Minibinder variants against a bacterial peptidase S8/S53 domain-containing protein

Target sequence, possibly a single domain of the protein: MIIEVGEKVHVVYRSLYENSTRRHFIGVVVSAQDALCRIEGYAFVYDAKKTEFEKKDKLRTTIIDLAESGYVVNIVDTGVDIKDVHYRYMSGVGLMATDGKDFLLDINEFGSRS

Starting binder, 66 residues: DNDSPSEKQFPRILRRLRRKYRFYYDAKKMIGWFQIKKGRNYRITYNKKTKQIQIVAIPEGPPLLQ

Backbone model:
């Protein structure tokens, strides 16, 4: 298995077509079989009008097939409470995912201007 | 300092991948490559500065060895 149950992940979805909305997902793996993962967590969807990601506050479960697409997966430390994770633009470093404590994840490659 | 959860987690992930898939690891660069099936290749990296572990899909499989 690429990712195991209990591991926490930040997942970057690939665009399906030109101008498709950018989407990330942060959650905990609740079941896994080879490249298929069921992940429970929160979606982050880019809002072009605000030029920022909006965290959707509803807890969701999604299935990701890593064999079928070019997802980018960042591992999130198991001590992080997924509910607390939010995105923050920080001067000098750009877009970071944080829990407001010690967790920081650099996501500039996936969320800042390129 | 040396107690980062990622530092302990990365070797466990590498061992899991090596056991199950075609796998190549460059210890100096801390980069692994693995293939889950034909045409589905991945790179796993550990960044010591940021303590980040990342897995990405790549178009090419593990580098040719010797």
């Amino acid at each position: 298995m690429i990712i195991e149950v209990g591991e926490k992940v930040h997942v970057v979805y690939r665009s399906l077509y030109e101008n498709s909305t950018r989407r990330h997902f942060i959650g905990v793996v609740v079941s896994a079989q080879d490249a298929l993962c069921r992940i429970e967590g929160y979606a982050f969807v880019y809002d072009a009008k605000k030029t920022e990601f909006e965290k959707k506050d509803k807890l969701r479960t999604t299935i990701i097939d890593l064999a079928e697409s070019g997802y980018v997966v960042n591992i999130v430390d198991t001590g992080v409470d997924i509910k607390d994770v939010h995105y923050r633009y920080m001067s000098g470093v750009g877009l970071m995912a944080t829990d407001g404590k010690d967790f920081l994840l650099d996501i500039n490659e996936f969320g800042s201007r390129s | 300092d040396n107690d980062s959860p990622s530092e302990k987690q990365f070797p466990r992930i590498l061992r899991r991948l090596r056991r199950k898939y075609r796998f190549y690891y460059d210890a100096k660069k801390m980069i692994g490559w693995f293939q889950i099936k034909k045409g589905r290749n991945y790179r796993i990296t550990y960044n010591k500065k940021t303590k980040q572990i990342q897995i990405v899909a790549i178009p090419e499989g593990p580098p040719l060895l010797q």

The site includes the target's N-terminal residues M1 to E4, a loop carrying L66 and A67, and a strand running through V72 to I75. The binder's fourth strand pairs with that strand, with backbone hydrogen bonds from I53 and I55 to the target's I75 and V73. Side chains from the binder's sheet gather around the target's I2, while its first helix lies by the target's N-terminus. All structures and outcomes here come from computational prediction, and binding has not been measured.

The first candidate, Y42F in the binder's third strand, is predicted to bind far better than the start. The tyrosine rests against the target's I2 and L66 and hydrogen-bonds to the backbone of L66 and A67. Phenylalanine gives up those bonds and packs against all three residues. Elsewhere, binder Y21 gains a hydrogen bond to target D34, and binder A57 meets target A67. This largely nonpolar spot seems to suit a ring without a hydroxyl. Y42F becomes the current lead.

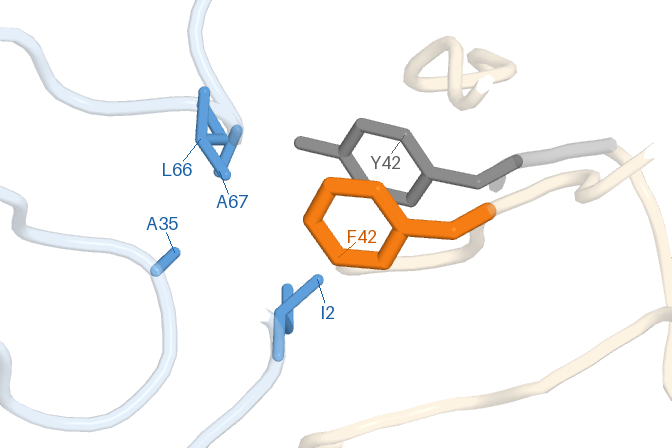
Y42F beside target I2, A35, L66 and A67, with the old side chain in gray, the new one in orange and target residues in blue. These views use one predicted model apiece and draw its polar contacts as dashes; a bond that most other predictions lack is treated as absent in the text.

With Y21K/F42L, computed binding goes down. Y21, in a binder loop, lies against the target's M1 and hydrogen-bonds to its backbone and to target D34, whereas lysine finds no lasting partner. Leucine at 42 still reaches the target's I2 and L66 but not A67, and binder I36 and I55 lose contact with I2. Either missing ring could be responsible, and neither change is kept.

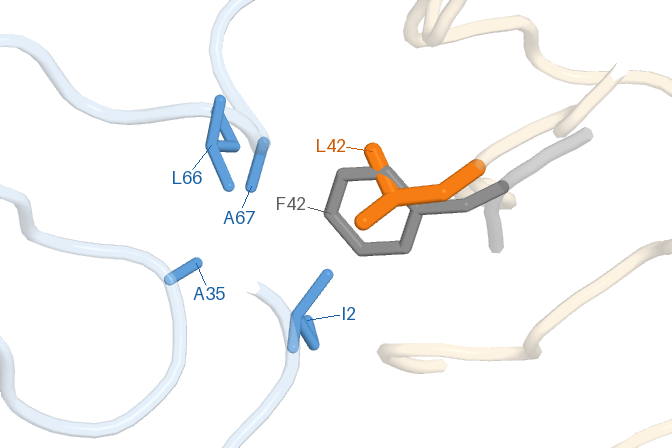
F42L with target I2, A35, L66 and A67.

Y21Q/Q52R is predicted to be very harmful. In the current lead, Y21 holds the target's M1 and D34, while Q52, in the fourth strand, lies against the target's L105 and D106 and hydrogen-bonds to the D106 backbone. The candidate cannot be placed reliably on the target, so its new contacts are unknown and the loss cannot be assigned to either change.

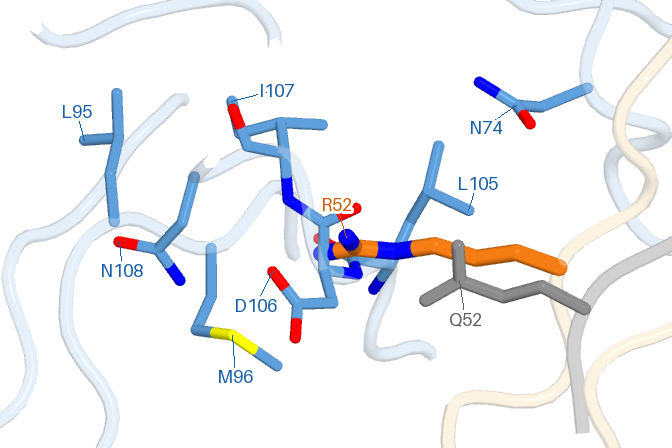
Q52R, overlaid on the current lead's pose, near target N74, L105, D106 and their neighbours.

R16N, in the first helix, is expected to reduce affinity sharply. Arginine forms salt bridges with the target's E4 and E7 and hydrogen-bonds to the backbone of its I2. Asparagine only grazes E4, and the bond from binder Y21 to target D34 also disappears. A short, neutral side chain probably lacks both the reach and the charge for this acidic patch, so R16 stays.

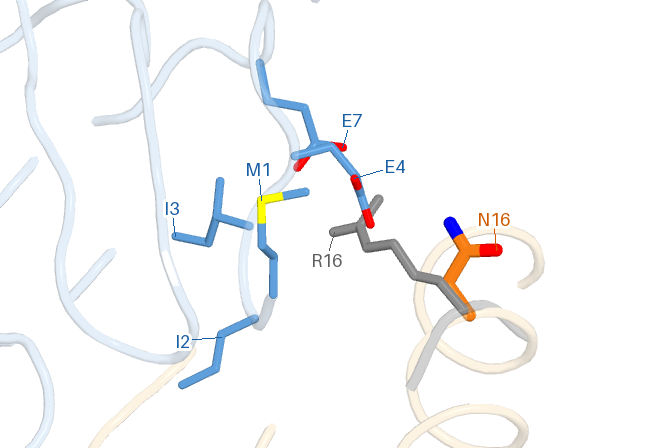
R16N with target M1, I2, I3, E4 and E7.

Q9L/R40H leaves computed binding about the same. In the helix, Q9 only brushes the target's E7 and I75 to D77, and leucine is similarly loose against E7 and I75. In the third strand, histidine at 40 rests on the target's A67 as arginine does. Little is gained or lost at the interface, and the current lead stands.

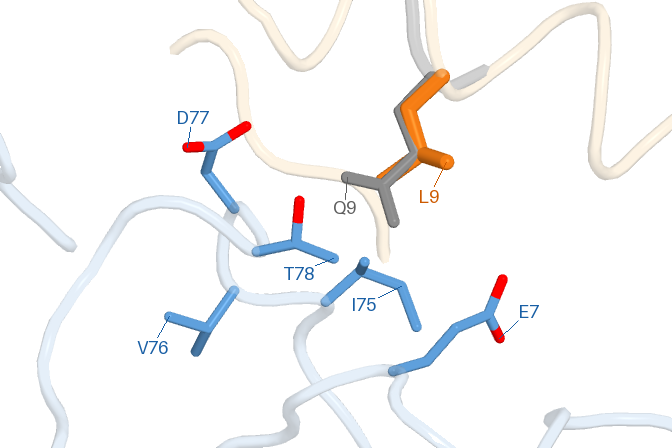
Q9L with target E7, I75, V76, D77 and T78.

K20D/L64Q is predicted to boost binding. K20, in the helix, hardly meets the target's M1, but aspartate hydrogen-bonds to its backbone. Binder R16 also gains packing and a hydrogen bond with M1, and binder Y21 settles against target I2 while losing its bond to D34. Loop position 64 has no stable target contact with either residue. Removing a positive charge near the target's N-terminus may be what helps, though the pair does not separate the two changes. Both are carried forward in the current lead.

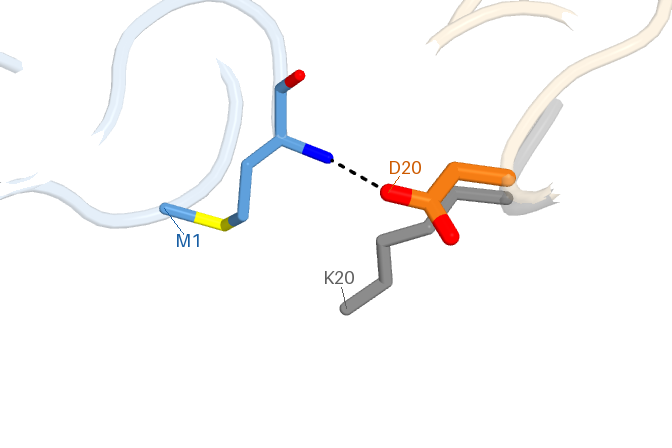
K20D beside target M1.

F34M, in the second strand, is predicted to diminish binding greatly. Phenylalanine packs against the target's I2, while methionine makes no persistent contact, and binder I36 comes away from target A35. Both residues are hydrophobic, so the result suggests that the broad, rigid ring matters: a flexible chain may not hold this side of the cluster around I2 in place.

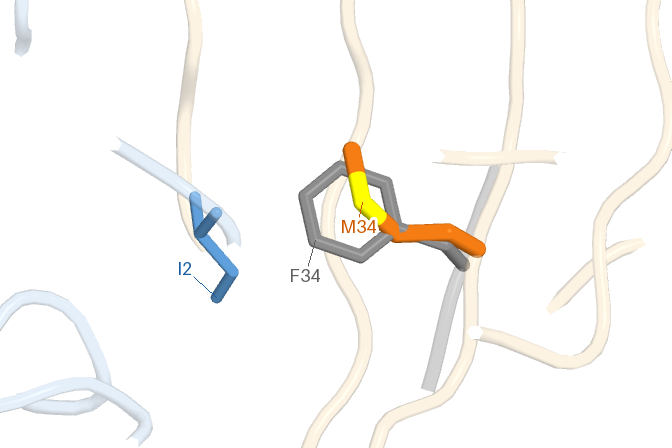
F34M beside target I2.

For F34N/F42I, computed binding goes down steeply. The current lead has both phenylalanines against the target's I2, with F42 also covering its L66 and A67. The candidate replaces them with a small polar residue and a branched aliphatic one, and yields no trustworthy bound arrangement. Disruption of the cluster around I2 is a plausible cause, but there are no new contacts to confirm it.

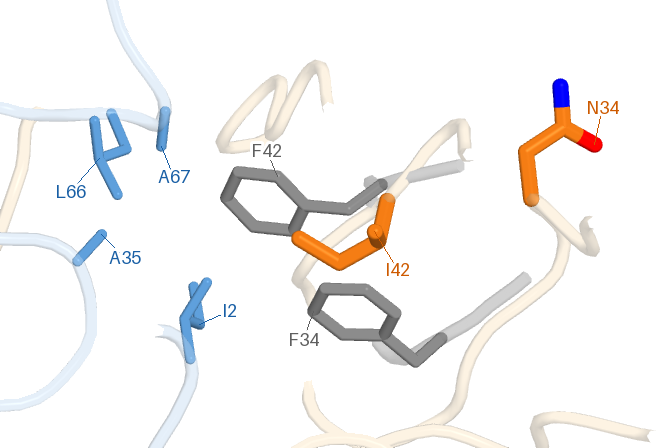
F34N/F42I, overlaid on the current lead's pose, with target I2, A35, L66 and A67.

F42I alone is predicted to bind worse than the current lead. Isoleucine keeps the contact with the target's A67 but loses I2 and L66. The surroundings shift too: binder I55 moves from target I2 to I3, binder I36 leaves target A35, and binder L17 and A57 pick up target I2 and E68, respectively. Those additions apparently cannot replace a ring that spans the site. The loss is milder than with F34N/F42I, which suggests that F34N adds harm of its own.

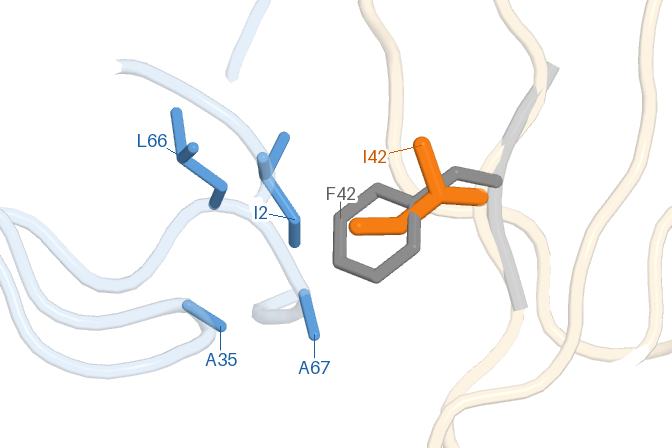
F42I with target I2, A35, L66 and A67.

D20A is predicted to be harmless, with no gain either. Alanine loses the hydrogen bond to the target's M1 backbone and only skims that residue. Binder R16 stops packing against M1, while binder Y21 recovers its bond to target D34. The aspartate's hydrogen bond therefore looks dispensable, and any benefit from K20D may owe more to removing lysine. The current lead keeps D20.

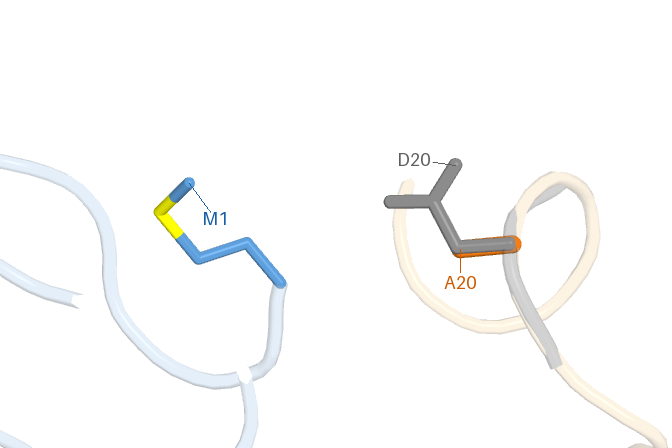
D20A beside target M1.

I13V/Y21F is expected to reduce affinity. Valine at helix position 13 still touches the target's I75, as isoleucine does. Phenylalanine at 21 still lies against the target's M1 and I2, but the tyrosine's hydrogen bonds to their backbone are gone, as is the packing of binder R16 on M1. The missing hydroxyl is a likely contributor, although the smaller residue at 13 may share the cost.

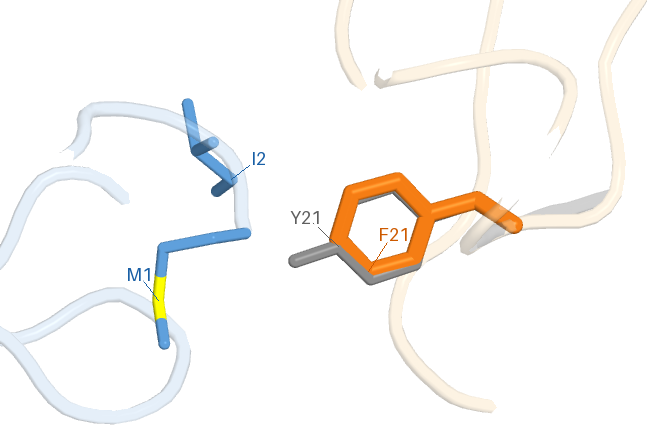
Y21F with target M1 and I2.

D3M, in the loop at the binder's N-terminus, is predicted to be helpful. Neither aspartate nor methionine has a lasting contact with the target. The change swaps a negative charge for a nonpolar side chain, but the contacts do not explain the gain. This candidate becomes the current lead.

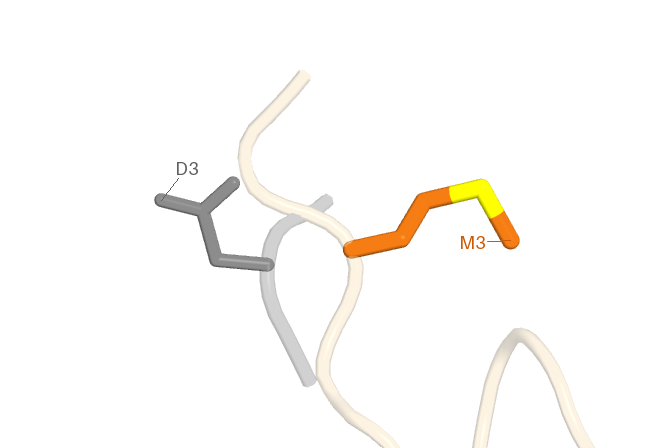
D3M, with no target residue close enough to be drawn.

R40L makes little difference to computed binding. Leucine sits against the target's A67 just as arginine does. Histidine also makes this contact, so the position seems to offer simple packing that does not depend on a positive charge. R40 is retained.

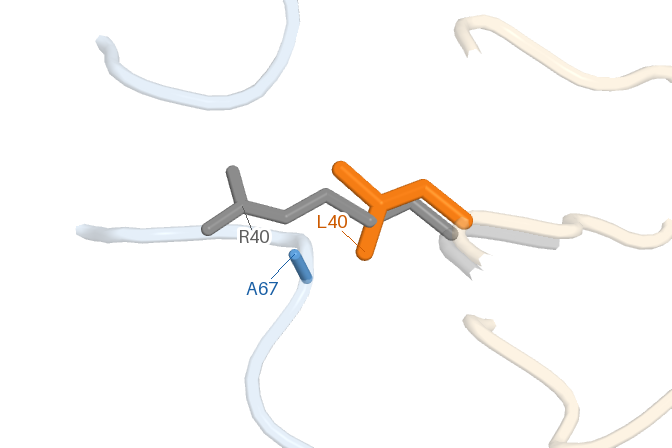
R40L beside target A67.

F42N/Q54K is predicted to diminish binding. Asparagine at 42 hydrogen-bonds to the backbone of the target's L66 but gives up the ring's packing against I2, L66 and A67. Lysine at 54, in the fourth strand, stays against target V72 but lacks the glutamine's hydrogen bond to target N74. Binder I36 and I55 also part from target A35 and I2. The result fits a preference for a nonpolar ring at 42, though either change could contribute.

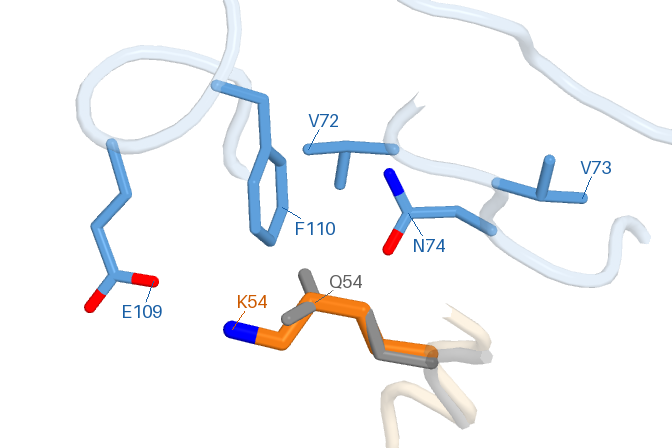
Q54K with target V72, V73, N74, E109 and F110.

V56A, also in the fourth strand, is predicted to be neutral. Valine rests on the target's V72, while the smaller alanine makes only glancing contact with target Y71 and V72. That packing appears to add little, and the current lead is unchanged.

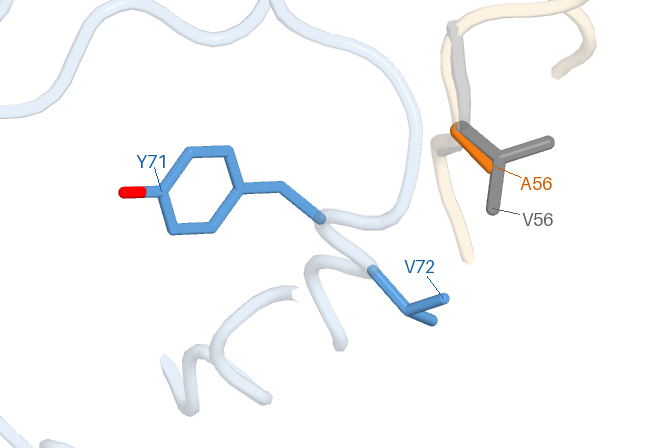
V56A with target Y71 and V72.

With D20N/E60K, computed binding holds roughly level. Asparagine at 20 loses the hydrogen bond to the target's M1 and scarcely reaches it, and loop position 60 makes no sustained contact with either charge. Binder R16 and I36 lose their packing against target M1 and A35, while binder Y21 regains its bond to target D34. As with D20A, the acid at 20 seems optional. Neither change is carried forward.

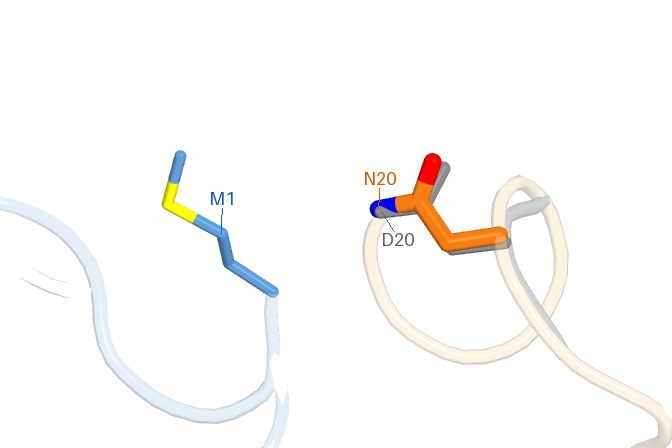
D20N beside target M1.

R16N/I55V is predicted to bind far worse. Asparagine at 16 is left with a faint contact to the target's E4, without the salt bridges to E4 and E7 or the hydrogen bonds to the M1 and I2 backbone. Valine at 55 preserves strand pairing with target V73 but no longer reaches I2, and binder Y21 also loses its hold on I2. R16N alone is very harmful in the earlier prediction and may be enough to explain this result, so the cost of I55V is unclear.

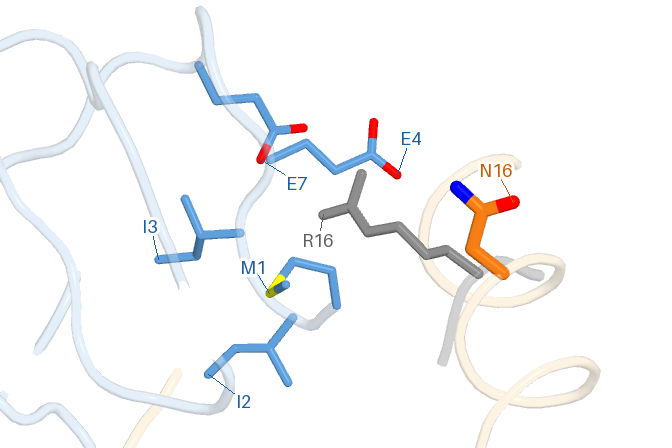
R16N with target M1, I2, I3, E4 and E7.

The best design overall carries D3M/K20D/Y42F/L64Q. It is predicted to bind far better than the start, and its interface is modelled with confidence.

Final sequence: DNMSPSEKQFPRILRRLRRDYRFYYDAKKMIGWFQIKKGRNFRITYNKKTKQIQIVAIPEGPPQLQ

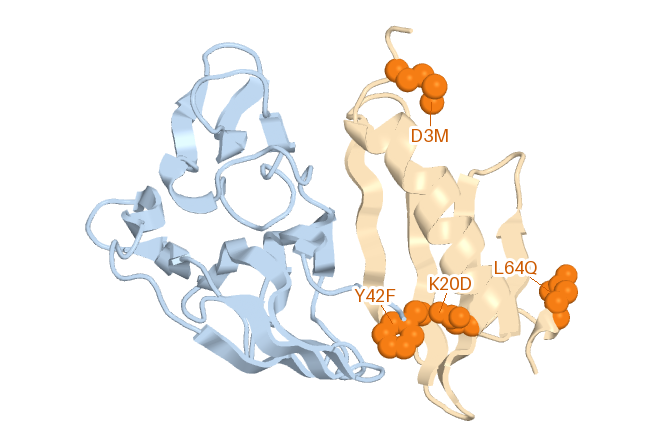
The whole final complex, with the target in pale blue, the binder in pale orange and the side chains that differ from the start as orange spheres.

The predictions favor a binder that surrounds the target's I2 with nonpolar side chains, especially phenylalanines at 34 and 42, alongside I36 and I55. They also favor a long, positive residue at 16, where arginine reaches the target's E4 and E7. Tyrosine looks best at 21, where it both packs and hydrogen-bonds at the target's N-terminus, though that evidence comes only from paired changes. The binder's I53 and I55 supply the strand pairing, with Q54 bonding to the target's N74 between them.

The choices to avoid, on these predictions, are tyrosine or isoleucine at 42, methionine at 34, a short neutral residue at 16 and possibly lysine at 20. Binder positions 9, 40, 56 and 60 tolerate the changes tried, and position 20 accepts aspartate, alanine or asparagine. Methionine is favored over aspartate at 3, without an evident role at the interface.